# Interface edits in a minibinder against a RES/Xre antitoxin

The target was the antitoxin of a type II RES/Xre toxin-antitoxin system from an unclassified Thioalkalivibrio.

Target sequence: MTTTTENATPNRPDQARTFRFDTQQARKRVTVYGLVAKMIGIETKARPIQGKDGPYAHIIETVRLGLPARSLEQIGQSYGIPRVTLVHLAGVSETTYKRRLSKNERLDPEASDRAYRVARIAALAETIFEDHGKAKRWMNTYNRVLEEVPINLLDTEAGTELVETVLHRIDHGVFS

Starting minibinder sequence: MSQRELVDRYTRRMEALNQLVQALMAAARSSGLPRSERERLYDRIEATGQRAWARLEQELIREIQQ

Modelled complex:
Amino acid sequence: MTTTTENATPNRPDQARTFRFDTQQARKRVTVYGLVAKMIGIETKARPIQGKDGPYAHIIETVRLGLPARSLEQIGQSYGIPRVTLVHLAGVSETTYKRRLSKNERLDPEASDRAYRVARIAALAETIFEDHGKAKRWMNTYNRVLEEVPINLLDTEAGTELVETVLHRIDHGVFS
Amino acid sequence: MSQRELVDRYTRRMEALNQLVQALMAAARSSGLPRSERERLYDRIEATGQRAWARLEQELIREIQQ
């Protein structure tokens, strides 16, 4: 029999817990999810989210299946990312990319994971700035803290983490 | 229903859950029960609230995908 020890803390004031869910953070998380799902072309009619699946099961499934090349092209058009930059970020040759676009094919999983990285950051920026144009400008404008244009850092996971960190600093009220 | 309207509706449900959890915590504090029993009740209220919160978020995600 396992002995269970209750952690009674003698002499501490009894205080009801002020547990409270962070509804603002939840709204942002779901908003980012919705934008990413739209950007990467989740086929929502193919399989609904079920009770045992995690909240990102369809994203994972889509990345493993491969994002439609058209989805990556639309992300580039939406956020003003030149095609040469877009294919570099995804790690796919321009020739392969053009072929997959023309045949309405999917990217391979590695390129899809990198494209998902771009989508996630774009969605996060758009959610934090609450303005598509501001997010687009921010991603494409030299940033003094990053010492780089944010979009150019998304070719590595380390660069992506730096961009994400700066976005979260902006979100947490330096000047909002 | 637009995504913004769905998010707003679920936000109101989430805020109502916060209010319910706080009311249950306050009732447990003023219950007259021994402290160890009050602490266990706080734990159960919190755990139940966390499960309800997760379910609400999953429901919203499902509706956004429709």

All structures and changes in binding described here were predicted by computation, and none was measured.

## Candidate 1: Q58K

No effect on affinity was predicted for Q58K. In the binder's second helix, Q58 had only grazed target G51 and D53, so there was probably little to lose. A lysine might have paired with the aspartate, but the variant could not be placed reliably enough to tell. The starting design remained the baseline.

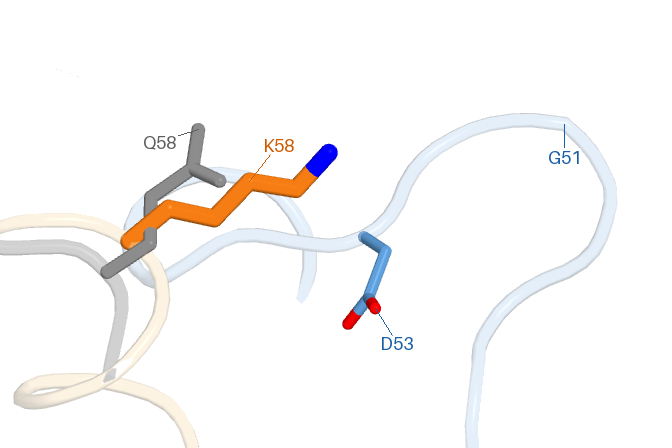
Q58K beside target G51 and D53, with the old side chain in gray, the new one in orange and target residues in blue. In every panel, a dashed line is a polar contact in that particular model; some don't hold up in repeat predictions, and the text doesn't count them.

## Candidate 2: R35D/Y42F

With R35D/Y42F applied, binding was expected to persist essentially unchanged. In the second helix, R35 had hydrogen-bonded to the backbone of target R12 and rested against target D14, whereas the aspartate made no lasting contact. Binder Y42 had hydrogen-bonded to target D14 and lain against A16 and R17. Phenylalanine, which lacks the hydroxyl, kept only the R17 contact. A new hydrogen bond from binder R29 to the backbone of target R17 may have offset these losses. Neither edit was kept.

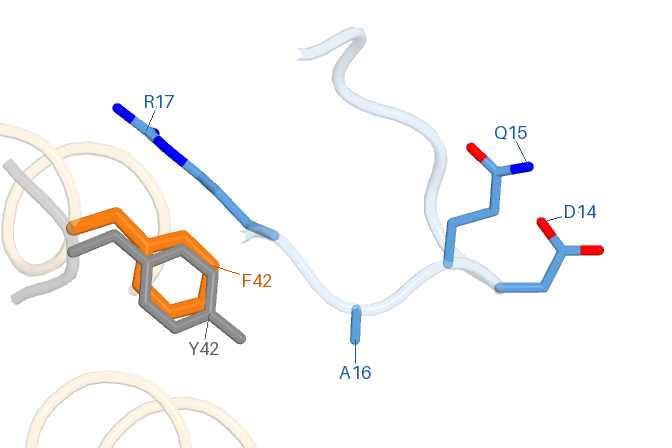
Y42F with target D14, Q15, A16 and R17.

## Candidate 3: Y10F/W53F

Predicted affinity after Y10F/W53F was improved. In the first helix, Y10 had lacked a steady partner, but phenylalanine settled against target A26 and V30. In the second, W53 had spanned target F21, D22, T23 and A26, and the smaller ring retained only F21. Binder V7 also gained contact with target V30, and binder M14 with target T23. Removing a hydroxyl and trimming a bulky ring may have let the first helix sit closer to this largely nonpolar surface, although neither edit was tested alone. The pair entered the baseline.

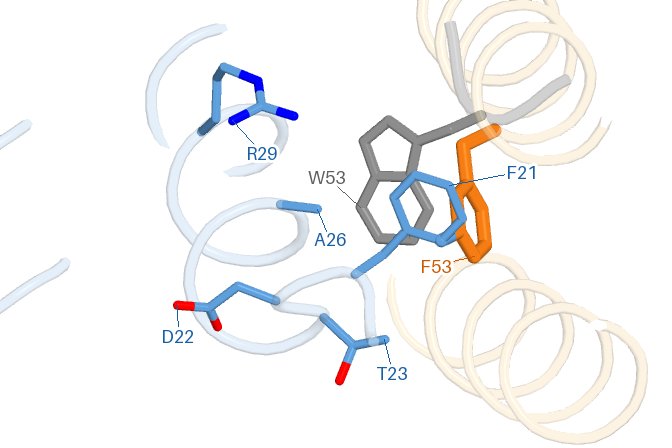
W53F with target F21, D22, T23, A26 and R29.

## Candidate 4: E46S/F53L

The E46S/F53L variant was predicted to bind less avidly than the baseline. In the second helix, E46 had formed a salt bridge with target R17 and leaned on target F19. The short, neutral serine lost the bridge and scarcely reached F19. Leucine at binder position 53 still met target F21, but binder Q50 no longer did. Thinner coverage of the target's aromatic rings, the lost charge pair, or both could explain the decline. The edits were discarded.

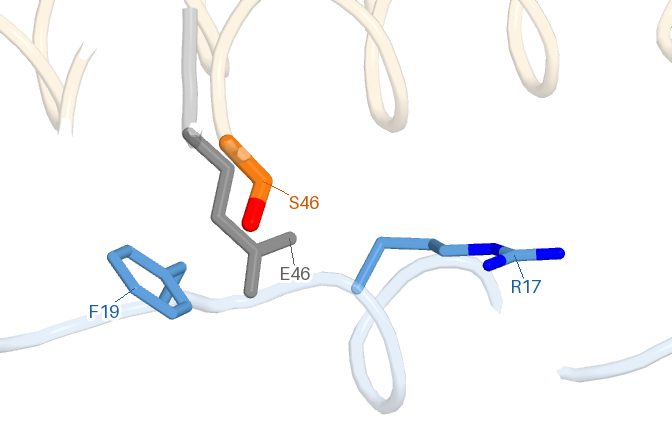
E46S with target R17 and F19.

## Candidate 5: N18Q/E46R

The computed effect of N18Q/E46R on affinity was detrimental. In the first helix, N18 had fitted against target R20 and F21 and hydrogen-bonded to the F21 backbone, while binder E46 had paired with target R17. No dependable model of the new complex emerged. Glutamine may have been too long for the backbone bond, and arginine would have brought a positive charge toward target R17, but the two effects could not be separated. The baseline stood.

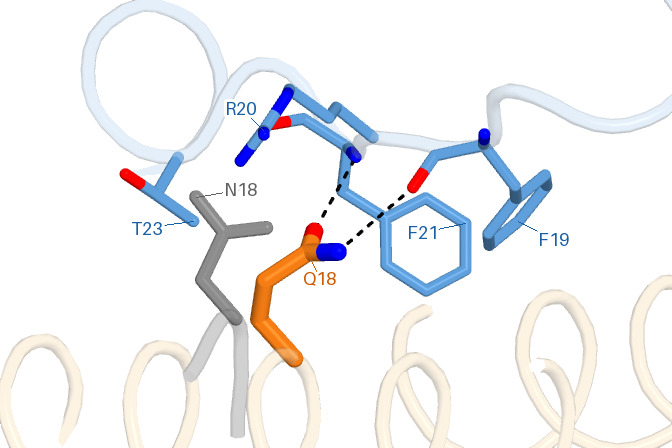
N18Q with target F19, R20, F21 and T23.

## Candidate 6: N18F

With N18F applied, the hold on the target was expected to weaken. This edit isolated binder position 18, although the variant's placement was uncertain. A phenyl ring cannot reproduce the asparagine side chain's hydrogen bond to the backbone of target F21, and it needs more room beside target R20. Together with the preceding candidate, this suggested a site suited to a small polar side chain. N18 was retained.

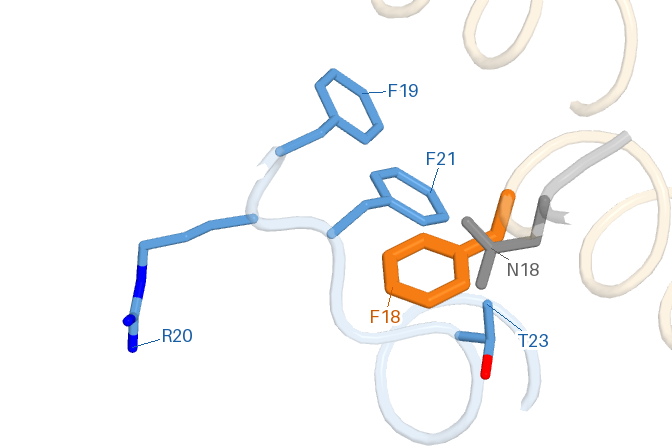
N18F with target F19, R20, F21 and T23.

## Candidate 7: R35Q/E39D

Modelled affinity after R35Q/E39D was about unchanged. Near the start of the second helix, glutamine exchanged the arginine's hydrogen bond to the backbone of target R12 for one to target D14. Binder E39 had formed a salt bridge with target R12 in this baseline, while the shorter aspartate merely brushed target R17. Binder I64 also lost contact with target G34. The lost contacts did not explain the neutral result, though position 35 again appeared tolerant. The edits were not carried forward.

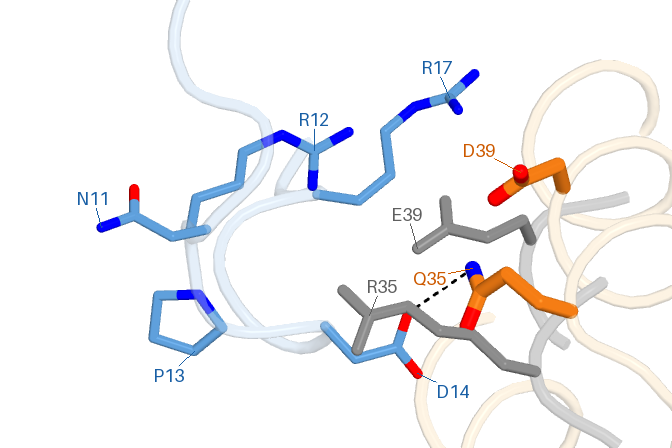
R35Q/E39D with target N11, R12, P13, D14 and R17.

## Candidate 8: E57D/I61N

The E57D/I61N variant was predicted to bind far less avidly than the baseline. Late in the second helix, E57 had formed a salt bridge with target R29 and touched target V30, and binder I61 had nestled against target Y33 and P55. The new contacts could not be assigned with confidence. Aspartate keeps the charge but shortens its reach, and asparagine puts a polar amide where a hydrocarbon had been, so either edit could have loosened this end of the interface. Both were dropped.

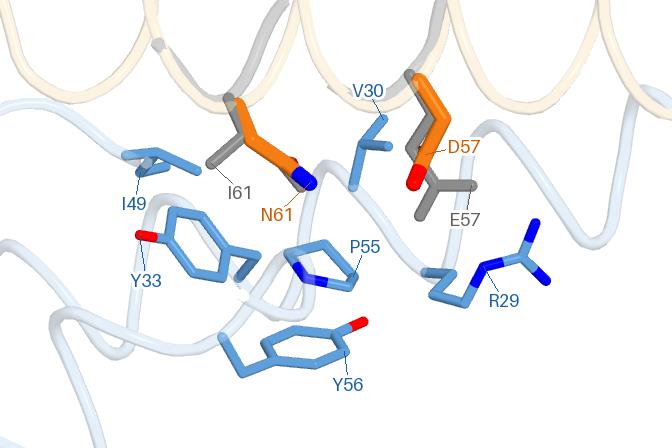
E57D/I61N laid onto the earlier design's pose, with target R29, V30, Y33, I49, P55 and Y56.

## Candidate 9: Y42K/I64A

The predicted effect of Y42K/I64A on affinity was strongly detrimental. In the second helix, Y42 had hydrogen-bonded to target D14 and lain along D14 and R17, while binder I64 had covered target G34. The variant had no trustworthy pose. Because Y42F had been tolerated in an earlier pair, loss of the ring or a new positive charge near target R17 seemed a likelier cause than loss of the hydroxyl. Alanine may equally have been too small to reach target G34. The baseline was kept.

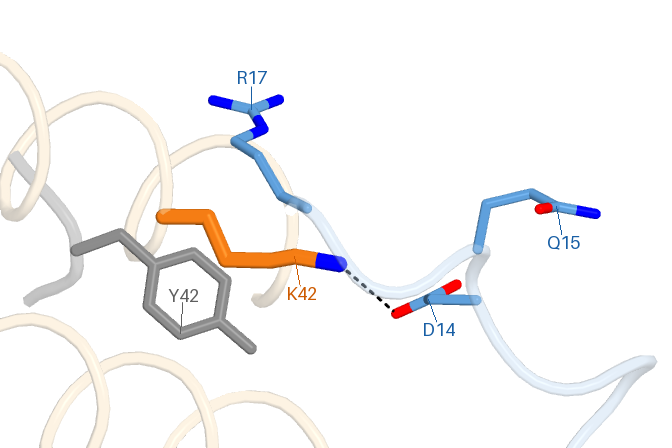
Y42K with target D14, Q15 and R17.

## Candidate 10: M25N/Q50K

With M25N/Q50K applied, binding was expected to strengthen. Position 25 of the first helix stayed peripheral, with methionine skimming target R17 and asparagine skimming target T18 and F19. In the second helix, lysine lay against target F21 as glutamine had, plausibly through its hydrocarbon stem. Binder M14 gained contact with target F21, while binder E46 lost its salt bridge to target R17. Better enclosure of F21 may have helped, but the contacts gave no clear explanation. This candidate became the baseline.

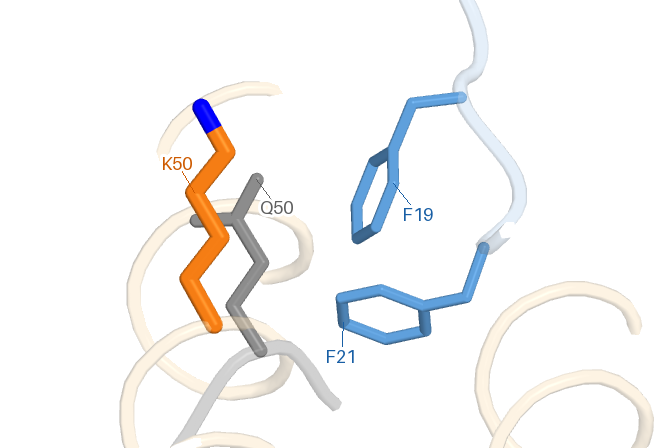
Q50K with target F19 and F21.

## Candidate 11: M14L

Computed affinity after M14L was improved. This first-helix position touched target F21 and T23 both before and after the edit, so no new partner accounted for the gain. Leucine is branched and less flexible than methionine, and it may have filled the same space more snugly or at a lower cost in conformational freedom. M14L was carried forward.

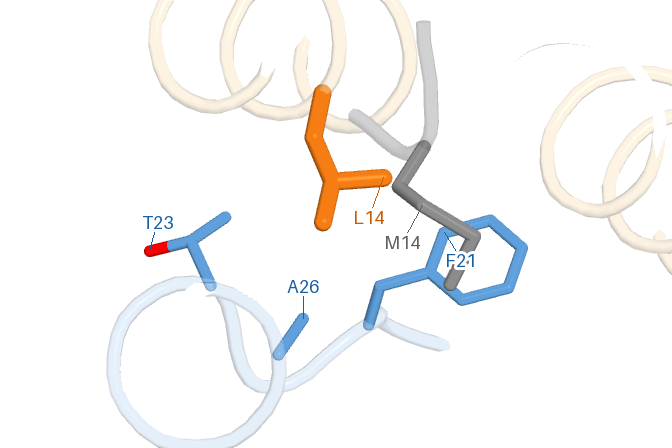
M14L with target F21, T23 and A26.

## Candidate 12: L17F/D43Y

The L17F/D43Y variant was expected to bind much less avidly than the baseline. In the first helix, phenylalanine met target F21 as leucine had, but binder K50 lost its contact with that ring, possibly through crowding. In the second helix, tyrosine gave up the salt bridge between D43 and target R17 and found no stable partner. Like charges also drew together, with binder R4 near target R27 and binder R35 near target R12. Both steric and electrostatic costs were plausible, and neither edit was adopted.

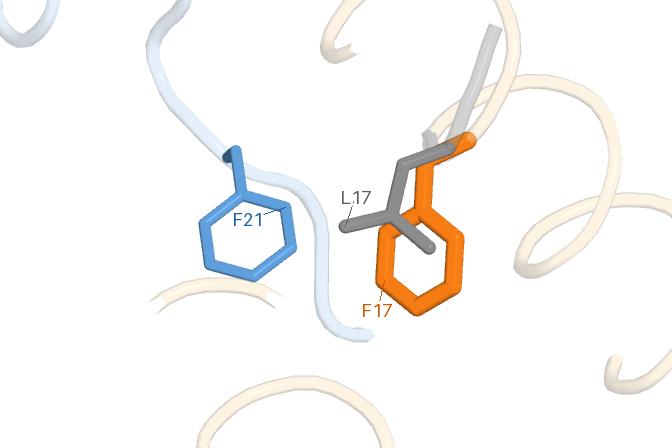
L17F with target F21.

## Candidate 13: Q3R

The modelled effect of Q3R on affinity was beneficial. At the start of the first helix, Q3 had rested on target G34. The longer, positive arginine lay against target L35 and formed a salt bridge with target E126. The binder also shifted, bringing its F10 against target R27 and its I61 against target V30 and G34, while its V7 left target V30 and its Q65 left target H58. The gain probably reflected the new charge pair together with this reseating. Q3R joined the baseline.

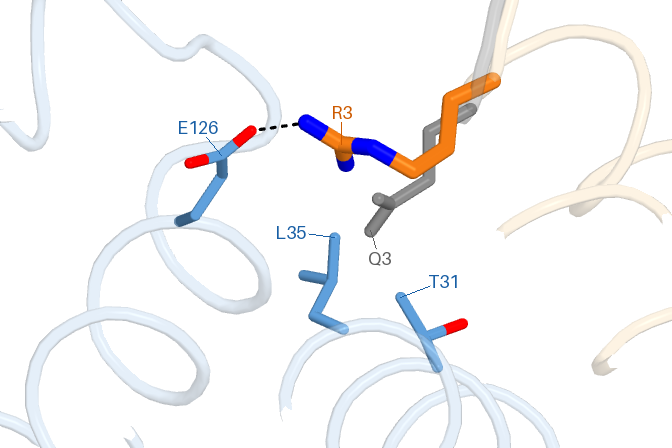
Q3R with target T31, L35 and E126, the old binder laid onto the new pose.

## Candidate 14: G49A/R62L

With G49A/R62L applied, association with the target was predicted to tighten. In the second helix, G49 had hardly reached target F21, and the added methyl group made contact with the ring. Alanine also favors a helix more than glycine does. Binder R62 had only grazed target T44, whereas leucine sat against T44 and K45 and placed no positive charge near that lysine. Binder Q58 gained a hydrogen bond to the backbone of target T44. Either edit could have supplied the benefit, and both were kept.

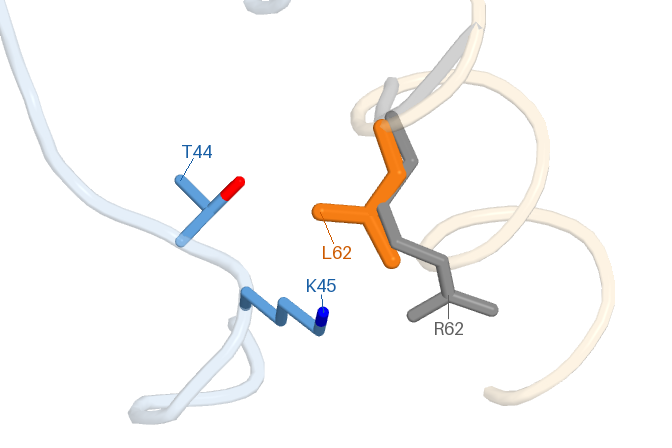
R62L with target T44 and K45.

## Candidate 15: F10M

Predicted affinity after F10M was sharply reduced. The first-helix ring had pressed against target A26 and R27, but methionine touched target V30 instead. On the other helix, binder Q58 lost its bond to the backbone of target T44, and binder I61 lost target G34 and T44. With tyrosine having made no steady contact here, the result suggested that a rigid, wholly nonpolar ring helped to seat both helices. F10 was retained.

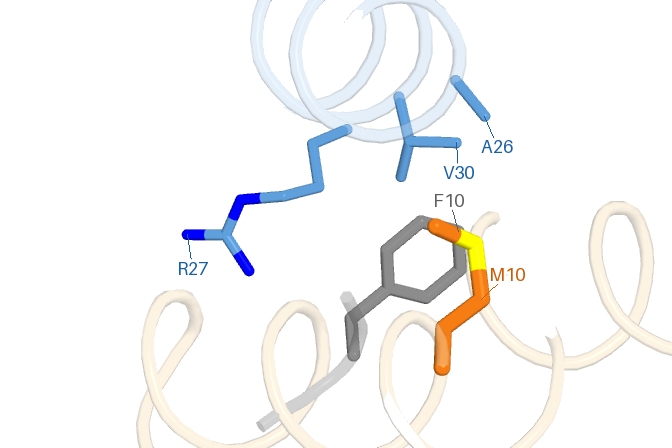
F10M with target A26, R27 and V30.

## Combined edits: Q3R/Y10F/M14L/M25N/G49A/Q50K/W53F/R62L

Candidate 14 was the best design overall. It was predicted to bind far better than the starting design, and its interface was modelled with confidence.

Final sequence: MSRRELVDRFTRRLEALNQLVQALNAAARSSGLPRSERERLYDRIEATAKRAFARLEQELILEIQQ

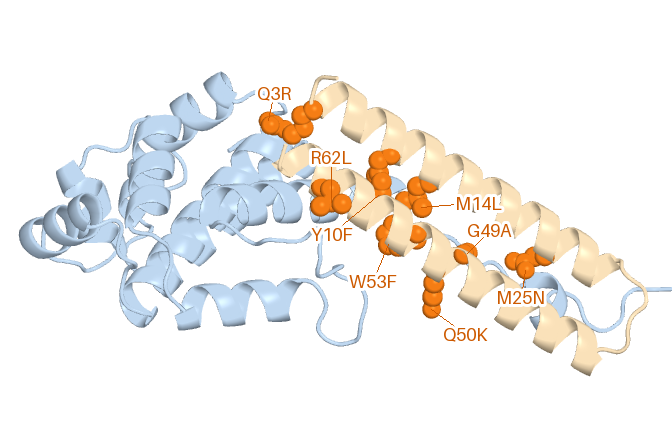
The whole final complex, with the target in pale blue, the binder in pale orange and side chains that differ from the start as orange spheres.

## What the predictions favored

The predictions favored a close nonpolar enclosure of target F21, built from binder L14, L17, A49, F53 and K50, with the small amide of binder N18 bonding to the target backbone. Nearby, they preferred phenylalanine at binder position 10, against target A26 and R27. Aliphatic side chains at binder positions 61, 62 and 64 covered the target surface around G34 and T44.

Complementary charges surrounded this core in the final model. Binder R3 paired with target E126, binder D8 with target R27, binder E57 with target R29, and binder E39, D43 and E46 with target R17, beside the ring of binder Y42. Single edits supported binder R3, F10, L14 and N18, while the other preferences rested on paired edits or modelled contacts alone.

The predictions argued against methionine at binder position 10 and phenylalanine at 18. With less certainty about the individual edits, they also disfavored a larger residue at 17, smaller ones at 53, 57 or 64, a polar one at 61, removal of the acids at 43 or 46, and positive charges at 42 or 46 facing target R17.